# Antibody recognition of an Actinomycetota ribosomal protein L7/L12 C-terminal domain-containing protein

Target, a ribosomal protein L7/L12 C-terminal domain-containing protein from Actinomycetota, possibly a single domain (residues unprefixed): MTSTNDIYERLGALEQLVKHLYERTGVPMPDLAAIARNEVSARVRELVASGNKIGAIKAYRDETNVDLATATRVIESLYA

Starting antibody Fv (heavy chain H:, light chain L:, each numbered sequentially): VH: EVQLQQSGPELVKPGASVKISCKASGYTLDGPFSNWMKQSPEKSLEWIGEINTRTGKTTDNQKFKAKATLTVDKSSSTAYMQLKSLTSEDSAVYYCARGMGLYWGQGTSVTVSS VL: DIVLTQSPASLAVSLGQRATISCRASESVLKDRYDSLQWYQQKPGQPPKVLIYANDLLGSGVPARFSGSGSGTDFSLNIHPVEEDDIAMYFCQQFAQYPWTFGGGTKLEIK

Co-folded model of the target and the binder:
């Protein structure tokens, strides 16, 4: 049984566990808001438009601190 | 984690055709691009082409345009490459890959013998 | 087509020392200040595994003893210190211009 309140409570717990793991490693935590909204900067959009997938992935990675797999997923999703 | 499973080895005669499958499984696949490569024993990797598994649109290496046809079954998330009019020069290991090289299938050996 | 020329074709290095593998492109792979060049490791019987994206970003689980240097047309993969697990083929690849192309490969051995 999964209510909307149960979902938010579980998400909150997971976010805290993830934050704890990143703190233990010393690795900067990714920008979760950018990931959730699948949003990219104007810089990244320009790189996508010019066909520079590798540049877009690196720029997105630099801006958001997401891992490479996540950056690749986001950038490739912008191509239709 | 994304996993790519290719169909098994093929031993065929000259002039035949083969169809290699590449099925994605594991986590939900995000990016739509599936790429295909050829690796012969004495040569480096060659890119054959890519297919957008969402739309079916391809970008092909002109060197392989007459040899290879890329298709997709959108319902099963399975990409296919058909090689036709096979000769001994087509004997190689063929790979599918996704995520700009992050995920590779295990390879499919194709042996063309007379 | 952009031709990638790797050198040497074969390299033997003592454990703990530095291995350097060269990749030269016939045309610049620098686009919008980013080098569209990747490095792969391939062990016998396995598919290639990405080591480095954009000659800069380490792949998942890749140790920091792997690094890329250079820009534009001249690139190097550096491995320091070399460990026994590094025995493999190494390839460069460009994503700057269709068709995508690979270097001819470099075999790394331990002497």
């Amino acid at each position: 049984m999964t209510s909307t309140n149960d979902i938010y409570e579980r998400l909150g717990a997971l976010e805290q566990l993830v934050k704890h793991l990143y703190e233990r490693t010393g690795v900067p935590m990714p920008d979760l808001a950018a990931i959730a909204r699948n949003e990219v900067s104007a810089r990244v959009r320009e790189l996508v438009a010019s066909g520079n997938k590798i540049g877009a992935i690196k720029a997105y990675r630099d801006e958001t601190n997401v891992d490479l797999a996540t950056a690749t997923r986001v950038i490739e999703s912008l191509y239709a | 984690e994304v996993q790519l499973q290719q169909s098994g080895p093929e031993l065929v005669k000259p002039g035949a055709s083969v169809k290699i499958s590449c099925k994605a499984s594991g986590y939900t696949l995000d990016g739509p691009f599936s790429n295909w490569m050829k690796q012969s024993p004495e040569k480096s990797l060659e890119w054959i082409g890519e297919i957008n598994t969402r739309t079916g649109k391809t970008t092909d290496n002109q060197k392989f345009k007459a040899k290879a046809t890329l298709t997709v079954d959108k319902s099963s998330s399975t990409a296919y490459m058909q090689l036709k009019s096979l000769t001994s020069e087509d004997s190689a290991v063929y790979y599918c890959a996704r995520g700009m090289g992050l995920y590779w299938g295990q390879g499919t050996s194709v042996t063309v013998s007379s | 087509d952009i031709v990638l020329t790797q050198s040497p074709a074969s390299l033997a290095v003592s454990l703990g020392q530095r291995a350097t593998i060269s990749c030269r492109a016939s045309e610049s792979v620098l686009k919008d200040r980013y080098d569209s060049l990747q490095w792969y490791q391939q062990k016998p019987g396995q598919p290639p595994k990405v080591l480095i994206y954009a000659n800069d970003l380490l792949g998942s689980g890749v140790p920091a003893r792997f690094s890329g240097s250079g820009s534009g047309t001249d690139f190097s993969l550096n491995i320091h210190p070399v460990e026994e697990d590094d025995i493999a083929m190494y390839f460069c690849q460009q994503f700057a211009q269709y068709p995508w192309t690979f270097g001819g490969g470099t075999k790394l051995e331990i002497k």

All structures and binding effects described here were computed, and only experiments could confirm them.

## H:Y103E

The first candidate, H:Y103E, brought no clear predicted change from the starting design. It replaced an aromatic ring in CDR-H3 with an acid, but neither version could be placed reliably on the target. The starting design remained the running best.

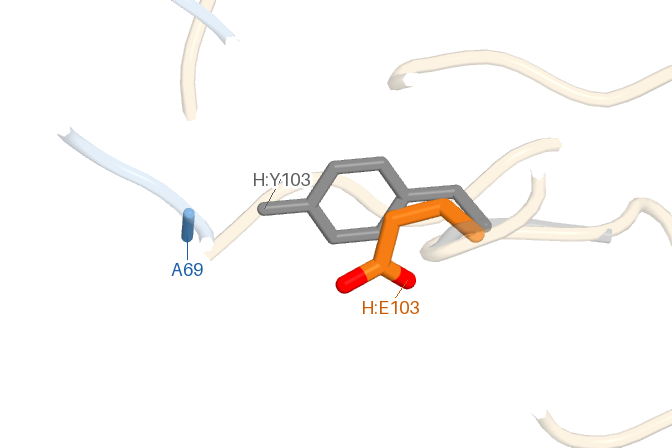
H:Y103E near A69, with the old side chain in gray, the new one in orange and target residues in blue. These views use one predicted model apiece and draw its polar contacts as dashes; a bond that most other predictions lack is treated as absent in the text.

## H:F33M, H:N52T, H:G99R and H:L102M

The candidate with H:F33M, H:N52T, H:G99R and H:L102M was predicted to bind less strongly than the running best. The mutations spanned all three heavy-chain CDRs and were discarded. The binding geometry was still uncertain, so contacts could not explain the decline.

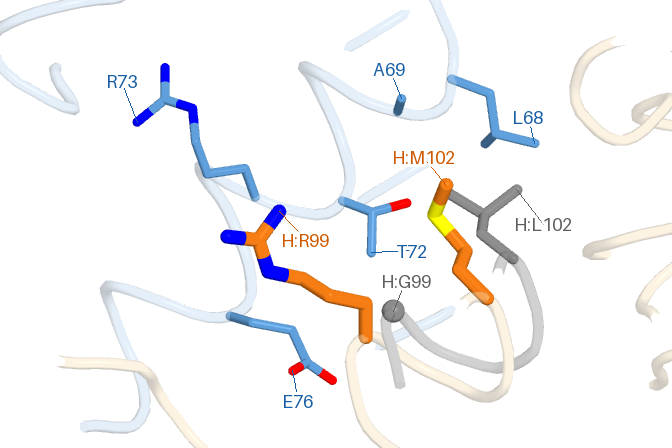
H:L102M and H:G99R with L68, A69, T72, R73 and E76.

## L:F95L

For L:F95L, the computed change in binding was an increase. A credible binding geometry now emerged, with the new CDR-L3 leucine resting against I54 on a target helix. A smaller, branched hydrocarbon may have fitted this isoleucine better than the flat phenyl ring did. This candidate became the running best.

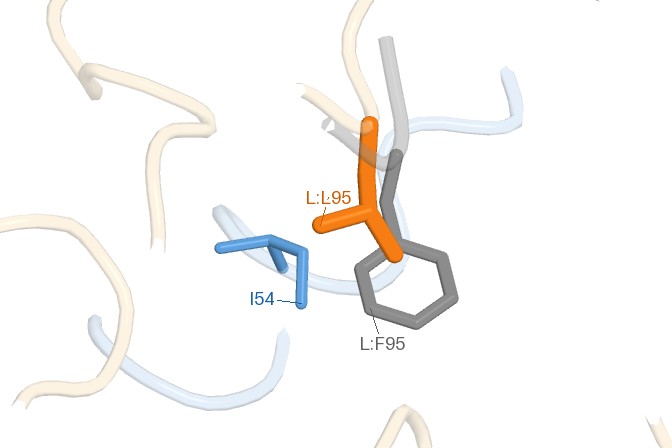
L:F95L with I54.

## H:G56D and L:W100Y

With H:G56D and L:W100Y, predicted recognition of the target improved over the running best. Position H:56 in CDR-H2 made no lasting contact before or after. In CDR-L3, the tyrosine grazed K53, which the tryptophan had not steadily reached, and elsewhere H:D30 settled against S77. A tyrosine hydroxyl can suit a lysine neighbor, but neither mutation was tested alone. Both were kept.

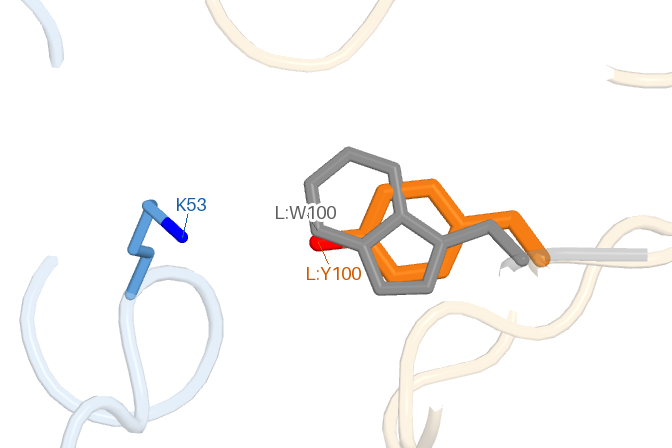
L:W100Y with K53.

## H:T28A, H:D30N, H:R54E and L:R33E

The binder bearing H:T28A, H:D30N, H:R54E and L:R33E was expected to engage the target about as tightly as the running best. Position H:28 still skimmed R73, while H:30 lost R73 and S77. Glutamate at H:54 stayed against A80 but gave up the arginine's hydrogen bond to the Y79 backbone, which H:N52 took over in place of its bond to A80. L:E33 came lightly against R43. Gains and losses may have canceled, and the set was dropped.

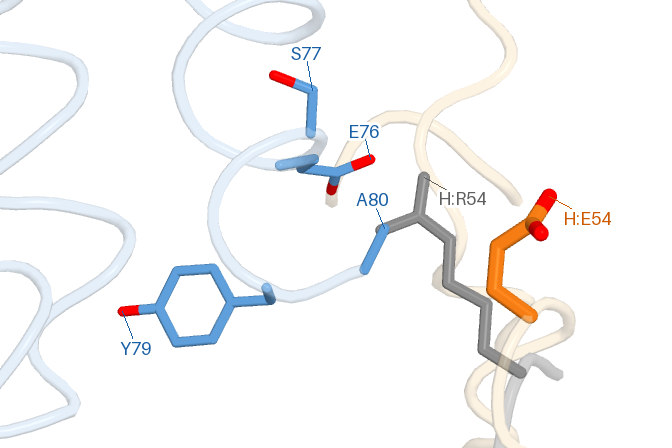
H:R54E with E76, S77, Y79 and A80.

## L:L57D

L:L57D amounted to no clear predicted change from the running best. The CDR-L2 leucine had lain against K58 and R61, and the aspartate formed salt bridges with both. However, L:Y34 lost contact with L47 and L:D56 its packing against K58. These losses, or the cost of stripping water from charged groups, may have offset the new bridges. The leucine stayed.

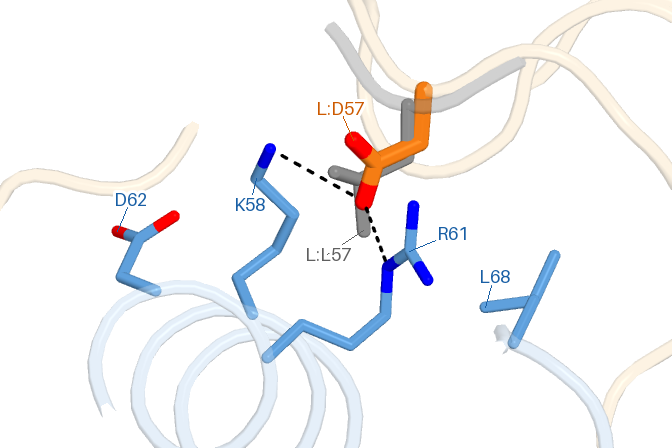
L:L57D with K58, R61, D62 and L68.

## H:D30S, H:G31F, L:K31R and L:G59L

The candidate combining H:D30S, H:G31F, L:K31R and L:G59L was predicted to bind more strongly than the running best. In CDR-H1, a glycine that had only brushed E76 became a phenylalanine lying across A69, T72 and R73. In CDR-L2, leucine turned a marginal contact with L68 into close packing. H:S30 kept R73 but released S77, and L:R31 preserved the backbone hydrogen bond to N52.

H:Y27 and H:P32 also gained contacts, while CDR-H2 lost its hydrogen bonds to the backbone of Y79 and A80. Added nonpolar burial was a plausible cause of the gain, though no mutation was isolated. All four were carried forward.

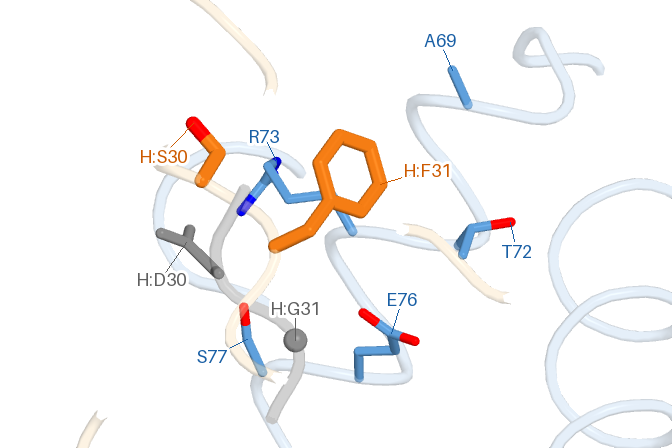
H:G31F and H:D30S with A69, T72, R73, E76 and S77.

## H:R54K

For H:R54K, the computed change in binding was negligible. The CDR-H2 arginine had only skirted S77 and the C-terminal A80; lysine kept the charge and a faint contact with A80, while H:N52 slipped off that residue. This edge appeared tolerant, and the arginine was retained.

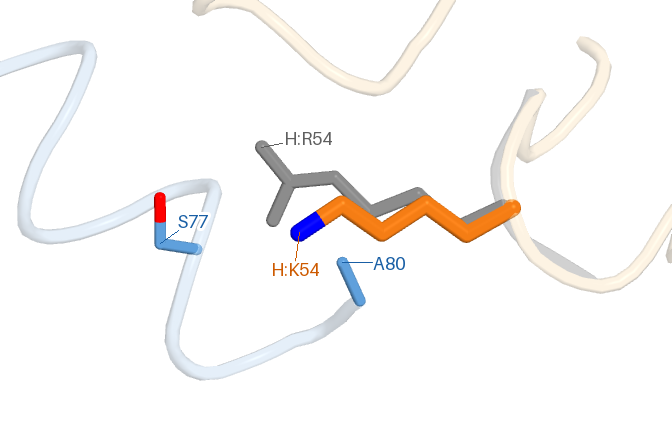
H:R54K with S77 and A80.

## H:N52I

With H:N52I, predicted recognition roughly equaled that of the running best. Isoleucine met A80 as asparagine had, and H:L102 lost contact with T72. Extra hydrophobicity seemed to offer little at the target's chain end, and the mutation was not adopted.

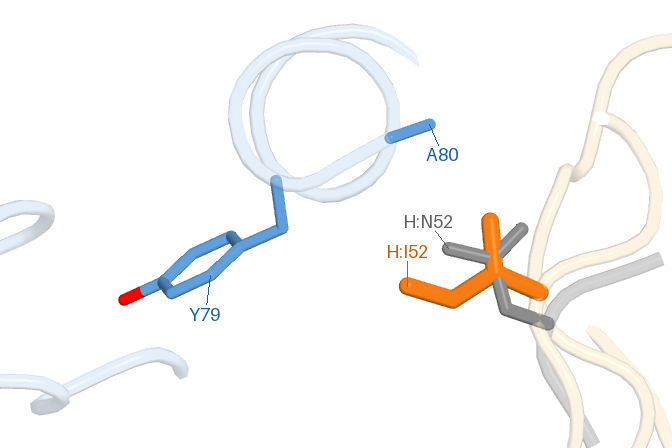
H:N52I with Y79 and A80.

## H:S30D and L:L57A

The binder bearing H:S30D and L:L57A was expected to engage the target less tightly than the running best. The restored aspartate lay against R73, like the serine, without forming a salt bridge. Alanine at L:57 lost the leucine's light contact with R61. Although L:Y53 gained contacts with K58 and R61, H:Y27 left R73, H:N52 left A80 and H:M100 lost its packing against E76. A loosened heavy-chain grip may have been responsible, and both mutations were rejected.

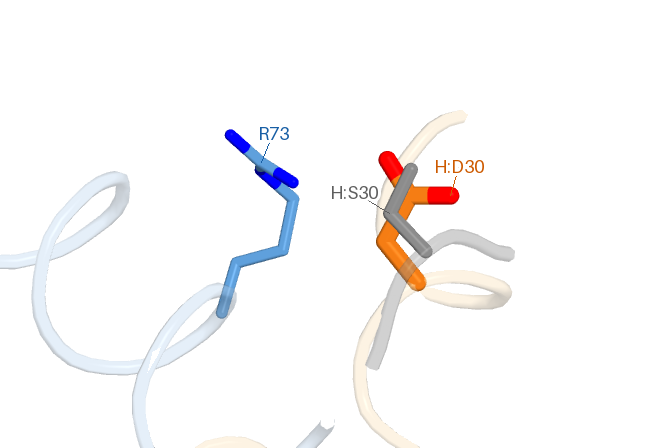
H:S30D with R73.

## H:N52W and L:Y98K

H:N52W with L:Y98K was a predicted regression from the running best. Despite its bulk, tryptophan still met only A80. In CDR-L3, lysine lost the tyrosine's slight contact with K53, perhaps through repulsion between like charges. L:Y53 gained a hydrogen bond to R61 but left I54 and I57, and the L:D56 salt bridge to K58 disappeared. Neither mutation was kept.

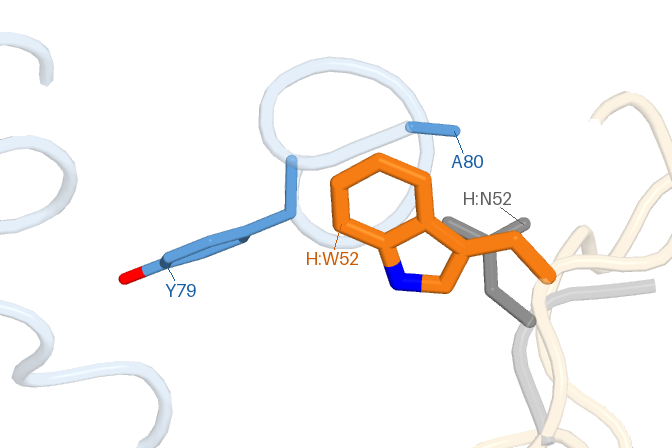
H:N52W with Y79 and A80.

## H:L102S and L:D56E

The candidate with H:L102S and L:D56E was predicted to bind far less strongly than the running best. The CDR-H3 leucine had covered L68, A69 and T72, whereas serine made no sustained contact. Glutamate at L:56 preserved the salt bridge with K58. Uncovering the largely nonpolar patch was therefore the likelier cause, although the mutations were not separated. The pair was discarded.

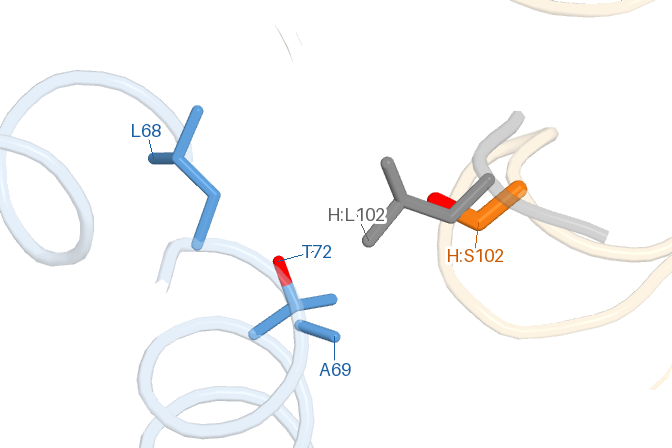
H:L102S with L68, A69 and T72.

## L:D35E

For L:D35E, the computed change in binding was essentially nil. Either acid at this CDR-L1 position only grazed I54, which offered no charge to pair with. Elsewhere, L:R33 drew near the like-charged R43 without evident cost. The aspartate remained.

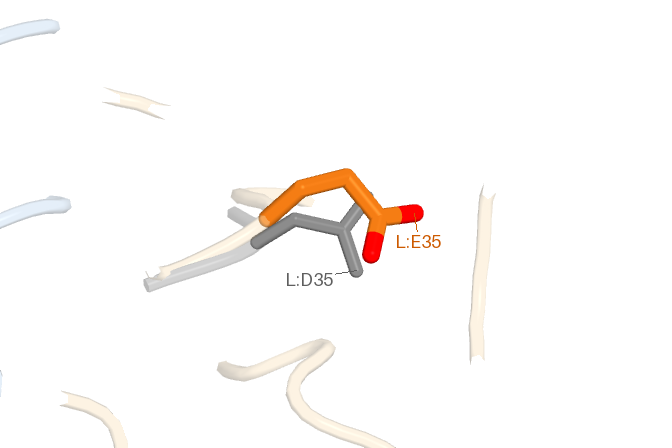
L:D35E, with no target residue close enough to be drawn.

## H:F33L, H:Y103F, L:Y53D and L:Y100A

With H:F33L, H:Y103F, L:Y53D and L:Y100A, predicted recognition was far poorer than in the running best. The framework residue L:Y53 had spanned I54, I57 and L68, and aspartate, poorly suited to such hydrocarbon neighbors, reached none of them. Leucine at H:33 gave up Y79 and A80 for K53 and a backbone hydrogen bond to E76. Positions H:103 and L:100 lost faint contacts with A69 and K53, respectively, and other CDR-H1 packing eroded. Lost aromatic surface probably mattered, but no single mutation could be blamed. The set was rejected.

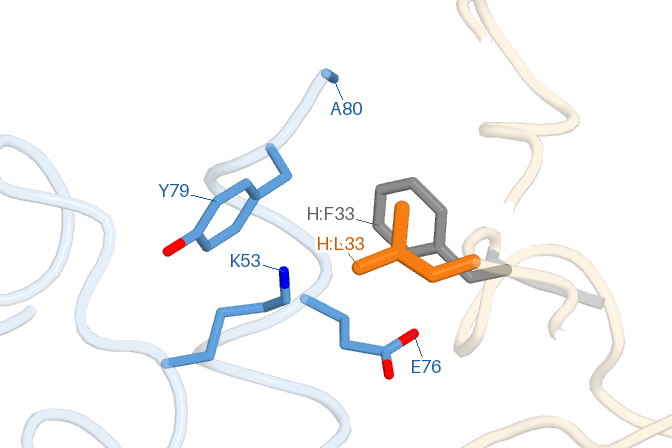
H:F33L with K53, E76, Y79 and A80.

## L:D32E

The binder bearing L:D32E was expected to engage the target about as tightly as the running best. The longer CDR-L1 acid stayed against L47 but lost hydrogen bonds to S50 and N52. Those bonds apparently contributed little, perhaps because water could replace them. The mutation was not carried forward.

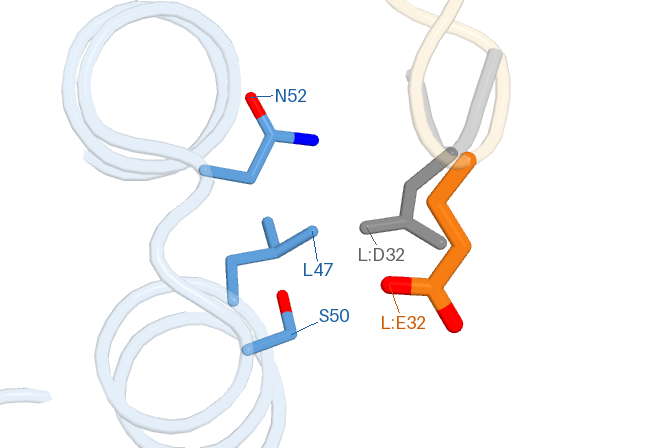
L:D32E with L47, S50 and N52.

## H:M100N and L:Y34H

H:M100N with L:Y34H marked a predicted step back from the running best. The CDR-H3 methionine had lain among K53, T72 and E76; the shorter, polar asparagine offered only a backbone hydrogen bond to E76. In CDR-L1, histidine kept G55 and K58 but lost the tyrosine's contact with L47 and hydrogen bond to R43. The H:E50 salt bridge with K53 also vanished. Little seemed to compensate for these losses, and both mutations were dropped.

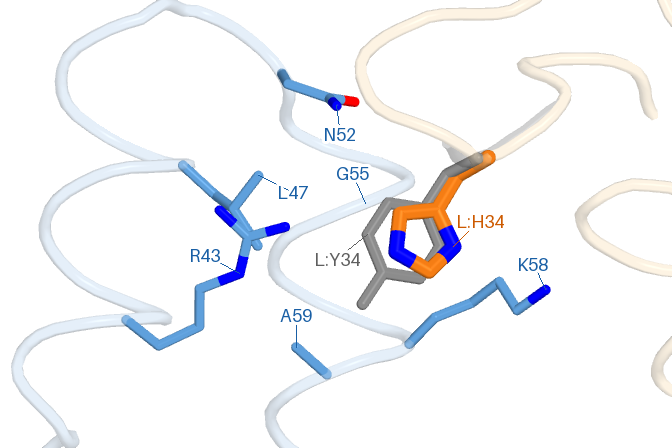
L:Y34H with R43, L47, N52, G55, K58 and A59.

## H:F31N, L:R31T, L:Y53M and L:A54L

The candidate with H:F31N, L:R31T, L:Y53M and L:A54L was predicted to bind much less strongly than the running best. Asparagine at H:31 traded the ring's coverage of A69, T72 and R73 for a hydrogen bond to E76. Threonine at L:31 lost the backbone hydrogen bond to N52, and methionine at L:53 kept L68 but not I54 or I57. Closer packing of L:L54 against I54 and K58, and new hydrogen bonds from H:R54, apparently could not make up the difference. None of the mutations was retained.

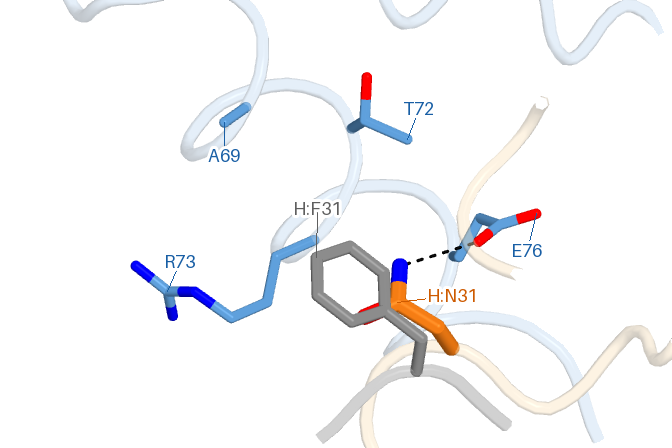
H:F31N with A69, T72, R73 and E76.

## L:Y34D

For L:Y34D, the computed change in binding was an increase. Aspartate gave up the tyrosine's contacts with R43 and L47, stayed against G55 and formed a salt bridge with K58. L:Y98 gained a hydrogen bond to K53, although H:E50 lost its salt bridge there, and L:Y53 exchanged I54 and I57 for a hydrogen bond to R61. Charge pairing, which the earlier histidine had not provided, probably helped, along with these rearrangements. The mutation was kept.

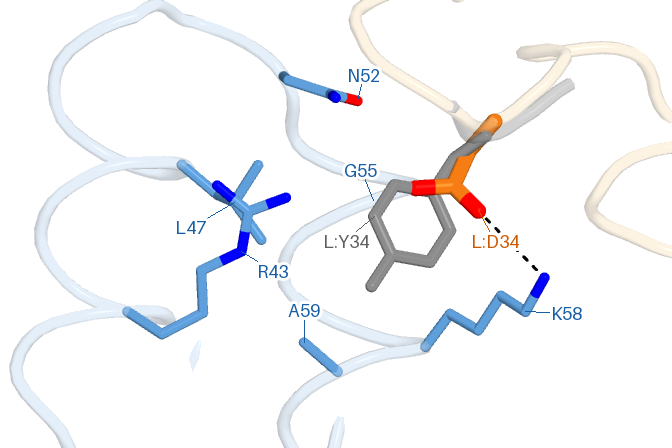
L:Y34D with R43, L47, N52, G55, K58 and A59.

## The final design

The best design overall carried H:D30S, H:G31F, H:G56D, L:K31R, L:Y34D, L:G59L, L:F95L and L:W100Y. It was predicted to bind far better than the start, with moderate confidence in the modelled interface.

Final sequence: VH: EVQLQQSGPELVKPGASVKISCKASGYTLSFPFSNWMKQSPEKSLEWIGEINTRTDKTTDNQKFKAKATLTVDKSSSTAYMQLKSLTSEDSAVYYCARGMGLYWGQGTSVTVSS VL: DIVLTQSPASLAVSLGQRATISCRASESVLRDRDDSLQWYQQKPGQPPKVLIYANDLLLSGVPARFSGSGSGTDFSLNIHPVEEDDIAMYFCQQLAQYPYTFGGGTKLEIK

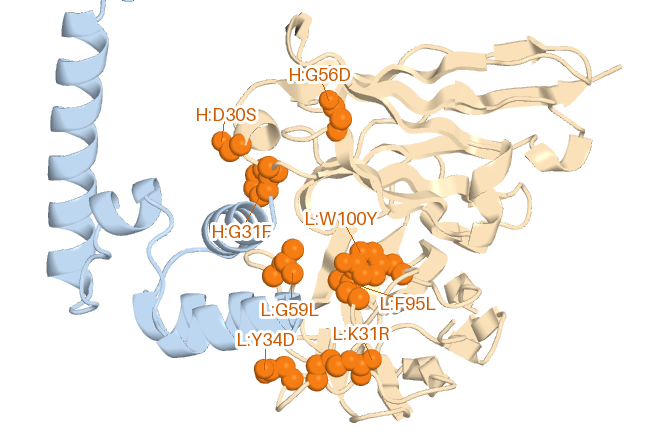
The final complex, with the target in pale blue, the binder in pale orange and side chains that differ from the start as orange spheres.

## What the target wants from a binder

The predictions favored nonpolar cover for the helical surface formed by L68, A69, T72 and the stem of R73, supplied by an aromatic ring at H:31, leucines at H:102 and L:59, and tyrosine at L:53. They also favored leucine at L:95 against I54, and retaining H:M100 and H:F33 around E76. Of these, only the leucine at L:95 was tested alone.

The target's basic residues were best matched by well-placed acids and hydroxyls. In the final model, L:D34 paired with K58 and L:D32 with R43, while L:Y98 and L:Y100 hydrogen-bonded to K53 and L:Y53 to R61. Charge pairing was not sufficient everywhere, since aspartate at L:57 brought no predicted gain, and single substitutions beside A80 also made little difference.

The predictions argued against small polar side chains at H:31, H:100 and H:102, against replacing the ring at L:53, and against lysine at L:98 beside K53, though each warning came from mutations made in combination.